Side-chain swaps in a nanobody against a UspA domain-containing protein

The target was a UspA domain-containing protein from Okeania hirsuta.

Target sequence: MKNILVPTDFSDYSEYALQAAIKFARKISGQIYLYHRIHLHPDWNIFTDEEKACHPNLLKKEEEMMAEFSKVIDRNMHSGFVSTPFILLEI

Starting nanobody, numbered sequentially along the chain: QVQLVESGGGLVQAGGSLRLSCAASGITVSRYIMAWYRQDPGKQRALVARIFINGNTYYDDSVKGRFTISRDNAKNTVHLQMNSLKPEDTAVYYCNAGGFYYPENYWGQGTQVTVSS

This is the structural model for those sequences.
Amino acid sequence: MKNILVPTDFSDYSEYALQAAIKFARKISGQIYLYHRIHLHPDWNIFTDEEKACHPNLLKKEEEMMAEFSKVIDRNMHSGFVSTPFILLEI
Amino acid sequence: QVQLVESGGGLVQAGGSLRLSCAASGITVSRYIMAWYRQDPGKQRALVARIFINGNTYYDDSVKGRFTISRDNAKNTVHLQMNSLKPEDTAVYYCNAGGFYYPENYWGQGTQVTVSS
């Protein structure tokens, strides 16, 4: 199975690119990984819930991004392809 | 090693209910995007329901109001409550774990759900 990494900034143009990638992935039976680059904390992915609670502005930023991912995925679900969203954290 | 083990499938009459369970080892379900997919013979797997790390959920239109995905962090399990089952819900159901911070993707072996009229 071939993995296709698709960046998004949640804009209409990035979603057009996603739709093109879905058509390509369907042809080659590929899987799409939708990602967004965000600056949180360098250790965000290893923080405990207690440690994250010390950064409420970053929690809110992550929550808002996660809501945007959900919207993009929902609009493109008809594709039948697996889409696994993830964050690429910037150190 | 990461392992996802589905259970709770079986034969049920139309209008009945089933509760699917996915026991995870090697990962903590609260740090992964957990999902249920279904597969019909000769078709690609299709997303049924997804629960994000923050608890937000997503459902395919065909199952909204009938199916509920939930997560039990203490038991490290994910569930799919399937109510008002229809013959069209007959499929193999797979548990999936997707990485949120890294491109990881893990699958269970699947559990058969068969809904008879």

All structures and binding outcomes described here were predicted computationally, and none was measured in an experiment.

(1) Predicted engagement of the target by the Asn105Leu mutant waned relative to the starting design, which remained the reference. In CDR3, Asn105 had hydrogen-bonded to target Gln31 and rested against Tyr33. Leucine cannot make that bond, but the mutant could not be placed reliably on the target, so the cause was uncertain.

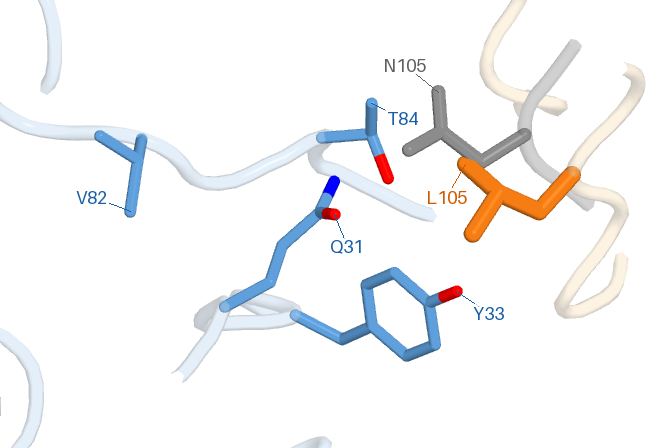
Asn105Leu near target Gln31 and Tyr33, with the old side chain gray, the new one orange and target residues blue. Throughout, dashed lines are the polar contacts of just the one model drawn; some don't hold up in repeat predictions, and the text doesn't count them.

(2) Tyr58Ile+Tyr102Ala was computed to bind better and became the reference. In CDR2, Tyr58 had lain against Asp74 and Met77 of a target helix, whereas isoleucine met Ile73 and Met77, a more uniformly nonpolar pairing. In CDR3, Ala102 gave up the tyrosine's hydrogen bond to target Asn45 and only grazed Phe86 and Ile87. Neither swap could be credited alone.

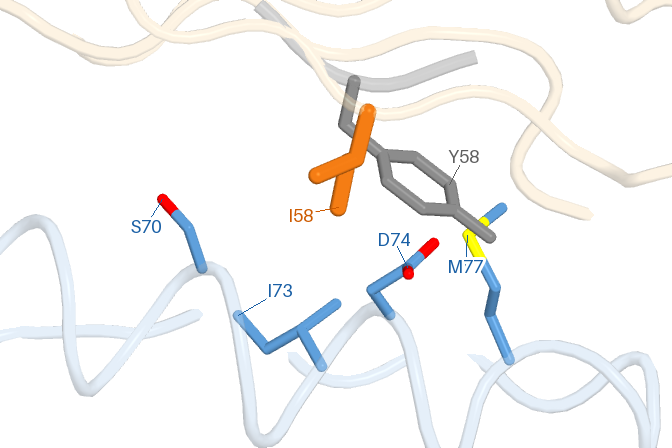
Tyr58Ile beside target Ile73, Asp74 and Met77.

(3) The Tyr59Pro mutant was predicted to bind less tightly than the reference and was dropped. This CDR2 tyrosine had only brushed target Asp74 and Met77, and proline made no lasting contact. Neighbouring Ile58 lost target Ile73, suggesting that proline's constrained backbone disturbed the segment.

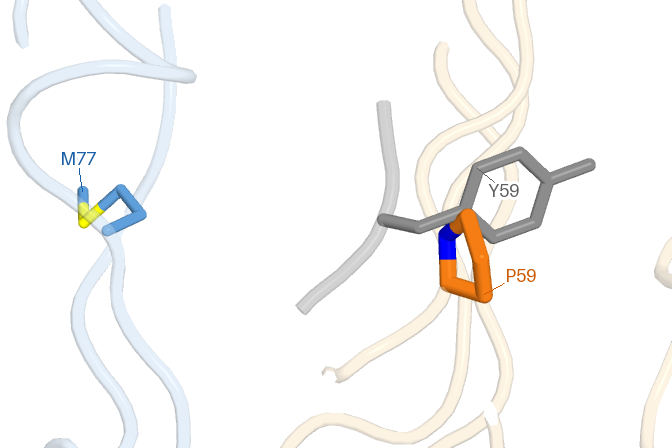
Tyr59Pro near target Met77.

(4) Carrying Ile53Leu, the binder was greatly improved in predicted binding and became the reference. Both side chains at this CDR2 position rested on target Met66. Leucine branches farther from the backbone and may have fitted more easily, but the contacts did not explain so large a gain.

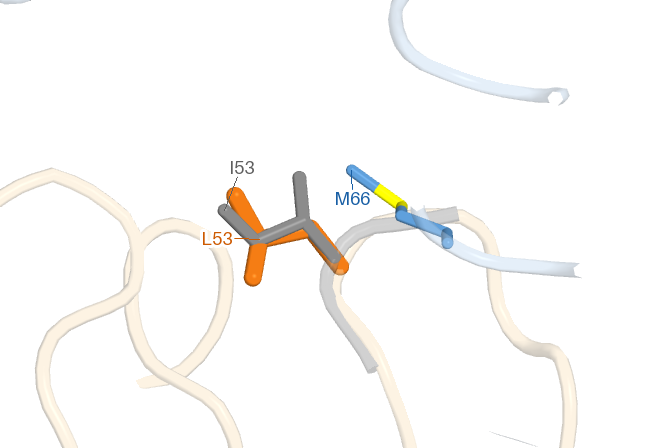
Ile53Leu against target Met66.

(5) Against the reference, Tyr59Thr+Phe100Leu likely lost heavily on predicted binding and was discarded. Thr59 stayed as peripheral as the tyrosine. In CDR3, Leu100 kept its packing and backbone hydrogen bond with target Ile87 but lost Glu62, Met66 and Phe69. The smaller side chain probably could not bridge the target's strand and helix, although it was not tested alone.

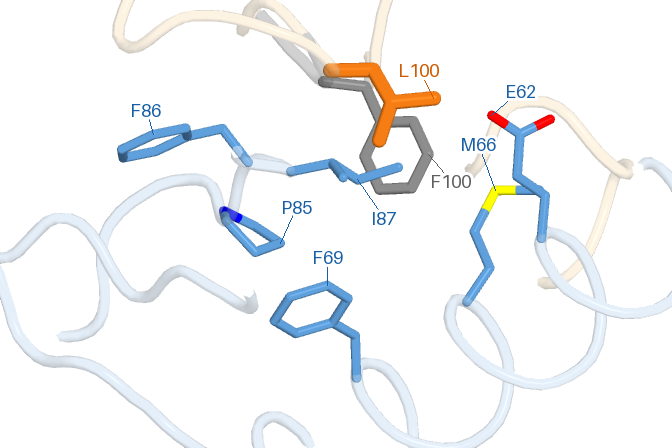
Phe100Leu among target Glu62, Met66, Phe69 and Ile87.

(6) In modelled binding, Arg50Met+Gly99Ser presumably made the binder superior to the reference, which it replaced. In CDR2, Arg50 had hydrogen-bonded to target Ser83, whereas methionine lay on Thr84 and Pro85, a surface plausibly suited to an uncharged, flexible chain. CDR3 position 99 remained marginal. The binder's framework also gained hydrogen bonds, from Tyr37 and Gln44 to the backbones of target Val82 and Gly30, respectively.

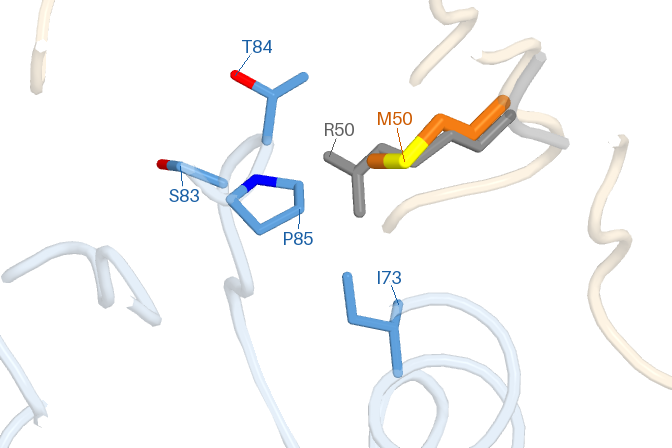
Arg50Met beside target Ser83, Thr84 and Pro85.

(7) Predicted engagement by the Ile33Leu+Tyr101Arg mutant fell sharply, and it was rejected. In CDR3, Tyr101 had packed against target Trp44, Asn45 and Ile87 and hydrogen-bonded to Lys52 and Glu62. Arginine retained only Asn45, and its charge may have been unwelcome near that lysine. In CDR1, Leu33 kept target Pro85 but exchanged Thr84 for Phe86. Both newly gained framework hydrogen bonds disappeared.

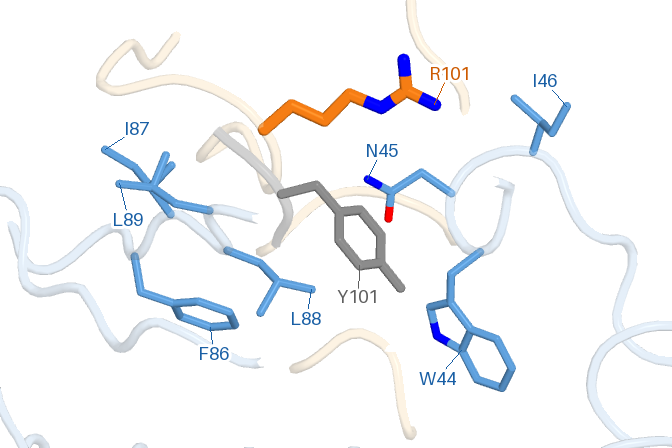
Tyr101Arg near target Trp44, Asn45 and Ile87.

(8) Tyr101Phe was computed to be about equivalent to the reference, which was retained. Removing the hydroxyl ended the hydrogen bonds to target Lys52 and Glu62, while the ring kept its packing and added Leu89. Those bonds were apparently dispensable, or offset by the extra nonpolar contact.

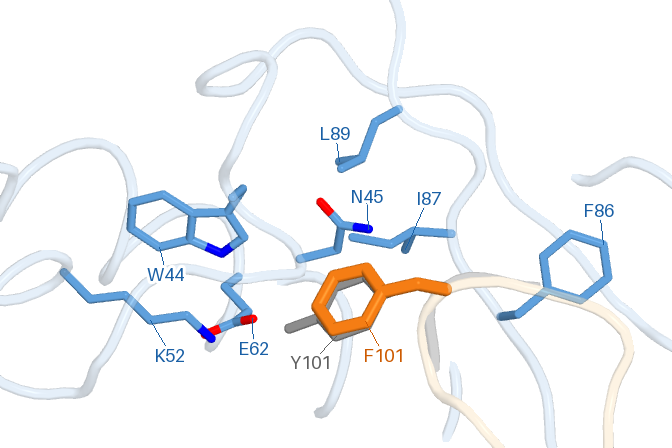
Tyr101Phe among target Trp44, Lys52, Glu62 and Leu89.

(9) The Phe52Leu+Asn105Phe mutant was predicted to bind far less tightly and was dropped. In CDR2, Phe52 had spanned target Met66, Phe69, Ser70 and Pro85, of which leucine reached only the proline. Phe105 packed against target Tyr33 and Phe86 but lacked the hydrogen bond that asparagine had made to Tyr33. The lost helix contacts were a plausible cause, though the swaps were not separated.

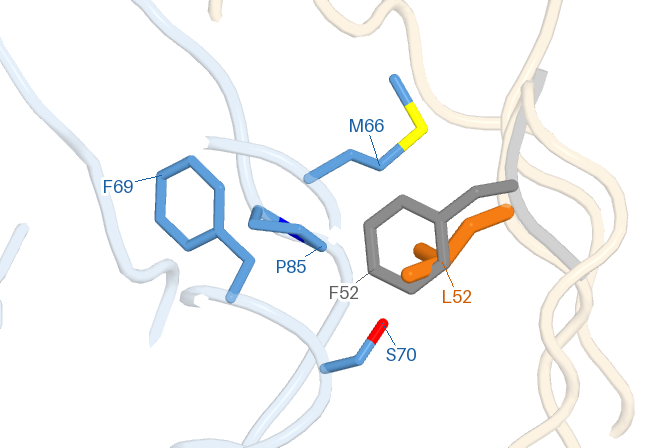
Phe52Leu facing target Met66, Phe69, Ser70 and Pro85.

(10) Carrying Phe100Trp+Asn105Leu, the binder was essentially unchanged in predicted binding, so the reference stood. Trp100 preserved the phenylalanine's contacts, added target Met65 and Pro85, and hydrogen-bonded to Glu62. Leu105 touched target Tyr33 and Ser83 without a hydrogen bond. Since Asn105Leu alone had been unfavourable in the starting design, a gain and a loss may have cancelled.

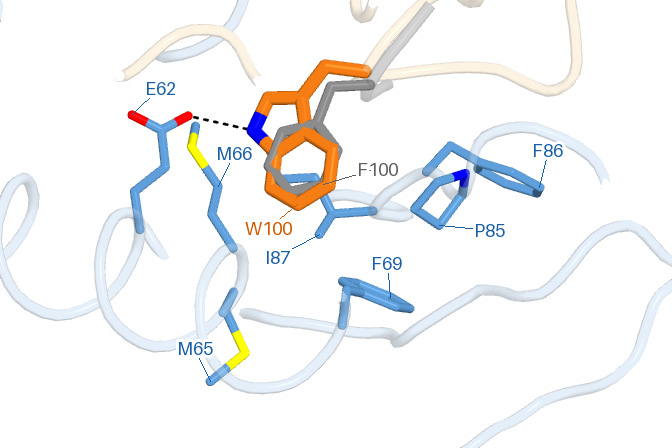
Phe100Trp among target Glu62, Met65, Phe69 and Pro85.

(11) Against the reference, Pro103Ala likely tied on predicted binding and was not adopted. Both CDR3 residues rested on target Tyr33 and Phe86, suggesting that a small nonpolar side chain sufficed against these aromatic rings.

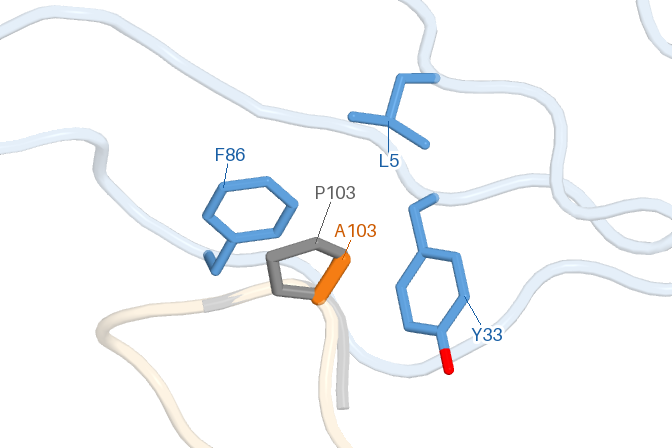
Pro103Ala against target Tyr33 and Phe86.

(12) In modelled binding, Met50Arg+Ala102Tyr presumably left the binder far inferior to the reference, and it was discarded. Both swaps restored starting residues. Arg50 only skimmed target Thr84, Pro85 and their surroundings, where methionine had packed, while Tyr102 regained its hydrogen bond to target Asn45. That bond evidently could not offset the other changes, which included binder Arg45 losing target Phe81.

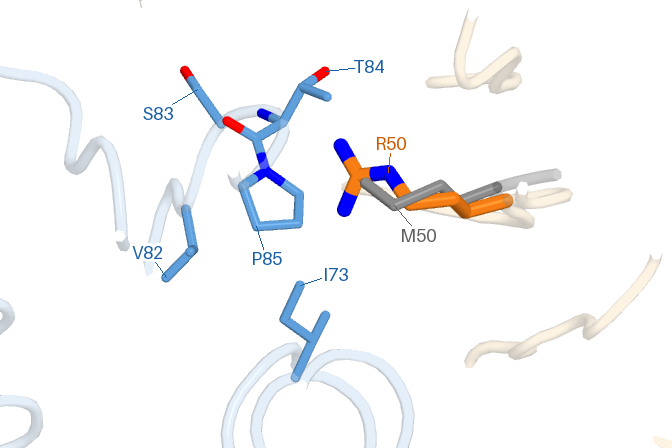
Met50Arg near target Ser83, Thr84 and Pro85.

(13) Predicted engagement by the Phe52Tyr+Leu53Tyr mutant declined, and the reference was kept. Tyr52 hydrogen-bonded to target Ser70 but lost Phe69, while Tyr53 retained target Met66 and added a hydrogen bond to Glu62. Polar groups must shed water to bind, so the new bonds may not have repaid the lost aromatic contact.

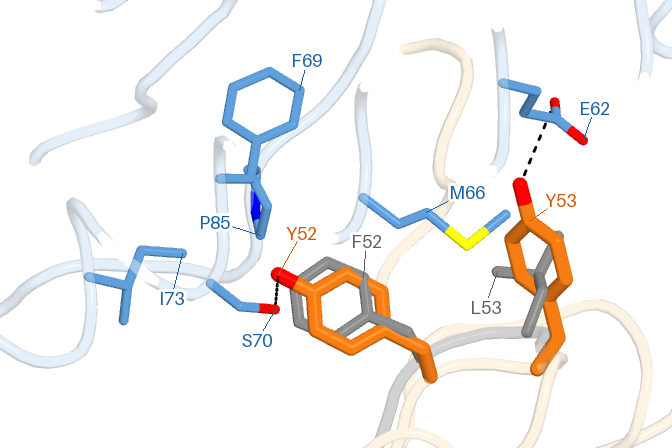
Phe52Tyr+Leu53Tyr beside target Glu62, Met66, Phe69 and Ser70.

(14) Arg31Lys+Tyr101Phe was computed to be roughly equivalent to the reference and was not retained. In CDR1, lysine preserved the arginine's salt bridge to target Asp49 but lost its hydrogen bond to the Phe47 backbone. Phe101 behaved as in mutant 8, so either positive residue appeared adequate at position 31.

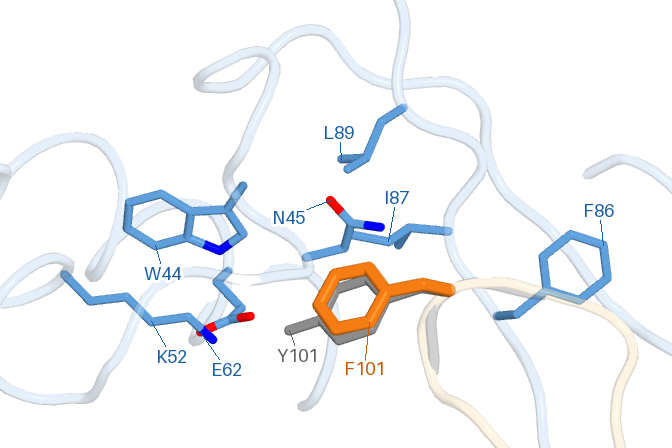
Tyr101Phe beside target Trp44, Asn45, Ile87 and Leu89.

(15) The Tyr59Trp mutant was predicted to bind about as tightly as the reference, which stayed in place. Like tyrosine, tryptophan scarcely reached target Asp74 and Met77, so its extra bulk seemed to go unused. Elsewhere, binder Asn56 gained a hydrogen bond to target Ser70, and binder Lys64 lost its salt bridge to target Asp74.

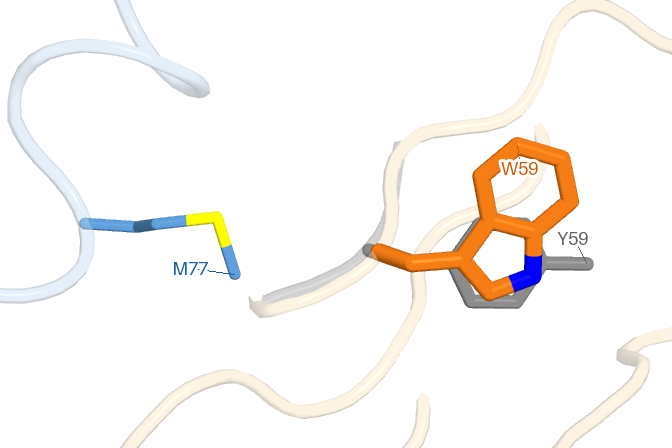
Tyr59Trp near target Met77.

(16) Carrying Phe52Ser, the binder was severely impaired in predicted binding and was rejected. Serine held none of the ring's contacts with target Met66, Phe69, Ser70 and Pro85. The salt bridge from binder Arg31 and the hydrogen bond from binder Gln44 also vanished. This single swap suggested that Phe52 anchored the wider interface.

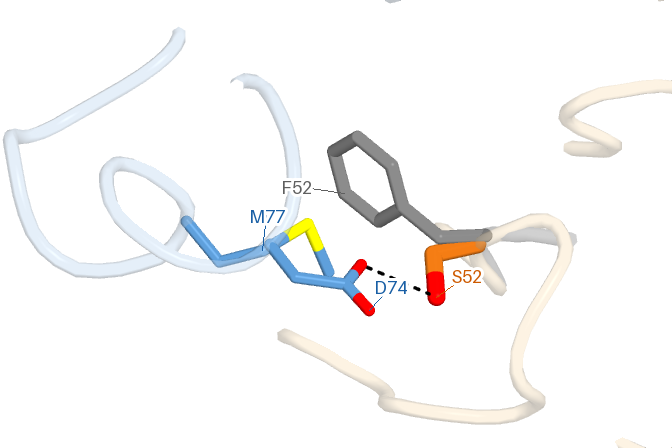
Phe52Ser with target Asp74 and Met77, the old binder superimposed on the new pose.

(17) Against the reference, Asn96Thr+Tyr101Asn likely lost by a wide margin in predicted binding and was dropped. CDR3 position 96 only grazed target Thr84 before and after. Asn101 replaced the tyrosine's contacts with hydrogen bonds to the backbones of target Ile87 and Leu89, while binder Tyr37 and Arg45 lost target Phe81. A shifted pose may have been responsible, but neither swap was isolated.

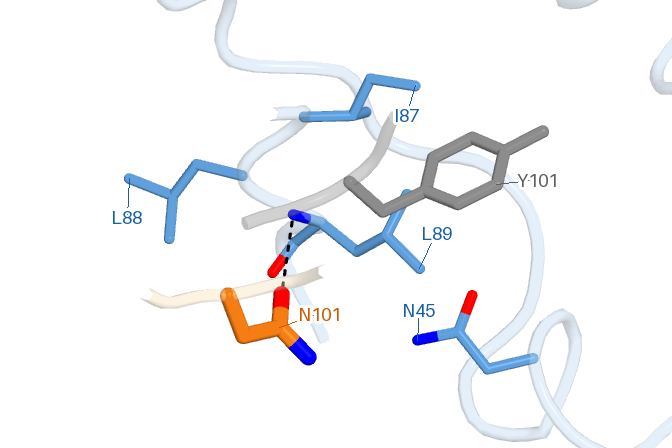
Tyr101Asn near target Asn45, Ile87 and Leu89, the old binder superimposed on the new pose.

(18) In modelled binding, Tyr101Arg+Pro103Phe presumably made the binder far inferior to the reference, and it was discarded. Arg101 kept only a faint contact with target Asn45, and the bulkier Phe103 retained target Tyr33 but lost Phe86. Framework packing on target Phe81 also diminished. Arginine's charge at 101 was again suspect, although it always had a companion swap.

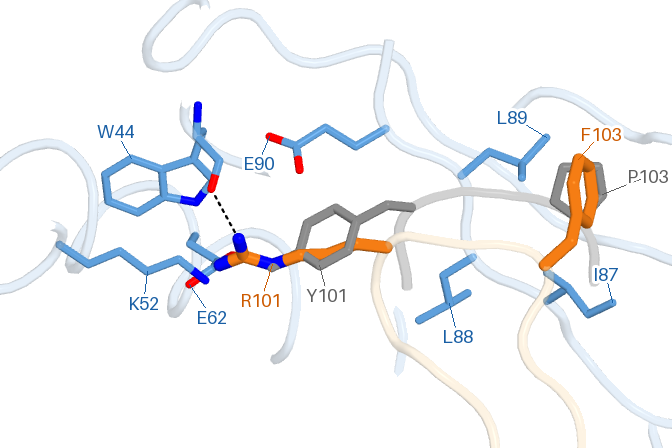
Tyr101Arg+Pro103Phe with target Trp44, Lys52, Glu62 and Ile87.

(19) Predicted engagement by the Tyr101Ser+Asn105Asp mutant persisted about unchanged, and the reference was kept. Of the tyrosine's target partners, Ser101 retained only Asn45, while Asp105 preserved the hydrogen bond to target Tyr33 without the packing. The contacts did not explain this tolerance, which indicated that losing the ring at 101 was not necessarily costly.

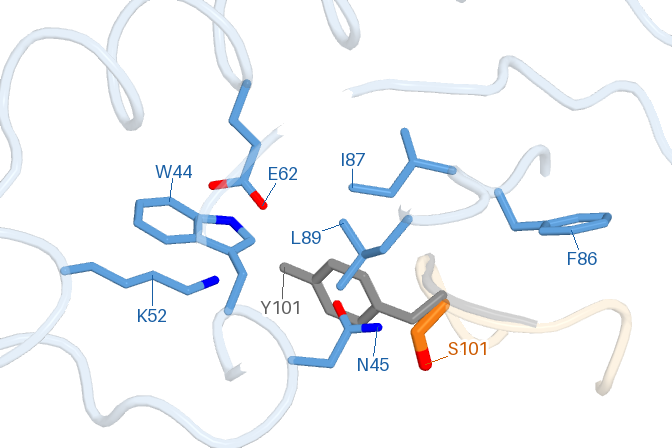
Tyr101Ser near target Trp44, Asn45, Lys52 and Glu62.

The best design overall was mutant 6, carrying Arg50Met+Ile53Leu+Tyr58Ile+Gly99Ser+Tyr102Ala. It had a confidently modelled interface and was predicted to bind far better than the starting nanobody.

Final sequence: QVQLVESGGGLVQAGGSLRLSCAASGITVSRYIMAWYRQDPGKQRALVAMIFLNGNTIYDDSVKGRFTISRDNAKNTVHLQMNSLKPEDTAVYYCNAGSFYAPENYWGQGTQVTVSS

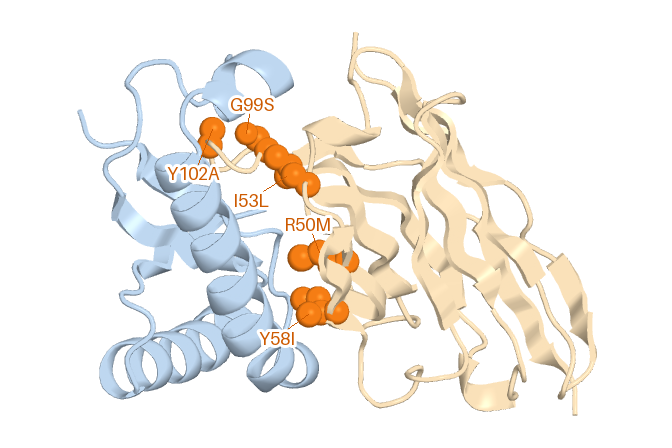
The final complex, with the target pale blue, the binder pale orange and side chains differing from the start as orange spheres.

The predictions favoured nonpolar coverage of the target's Met66–Met77 helical face and its Thr84–Ile87 segment. Binder Phe52 bridged the two, as did a large aromatic residue at 100, whose backbone bonded to target Ile87. Around these, the preferred binder residues were leucine at 53 against target Met66 and, on evidence from paired swaps, methionine at 50 over Pro85, isoleucine at 58 against Ile73 and alanine at 102. The framework supported them by packing on target Phe81.

At the edges, the models accepted arginine or lysine at binder position 31 facing target Asp49, proline or alanine at 103, and tyrosine or phenylalanine at 101, or even serine when paired with Asp105. A hydrogen-bonding residue at 105 appeared the safer choice. The predictions disfavoured serine at 52 and proline at 59 and, less certainly because other swaps accompanied them, leucine at 52 or 100, tyrosines at both 52 and 53, arginine at 50 or 101, asparagine at 101 and phenylalanine at 103.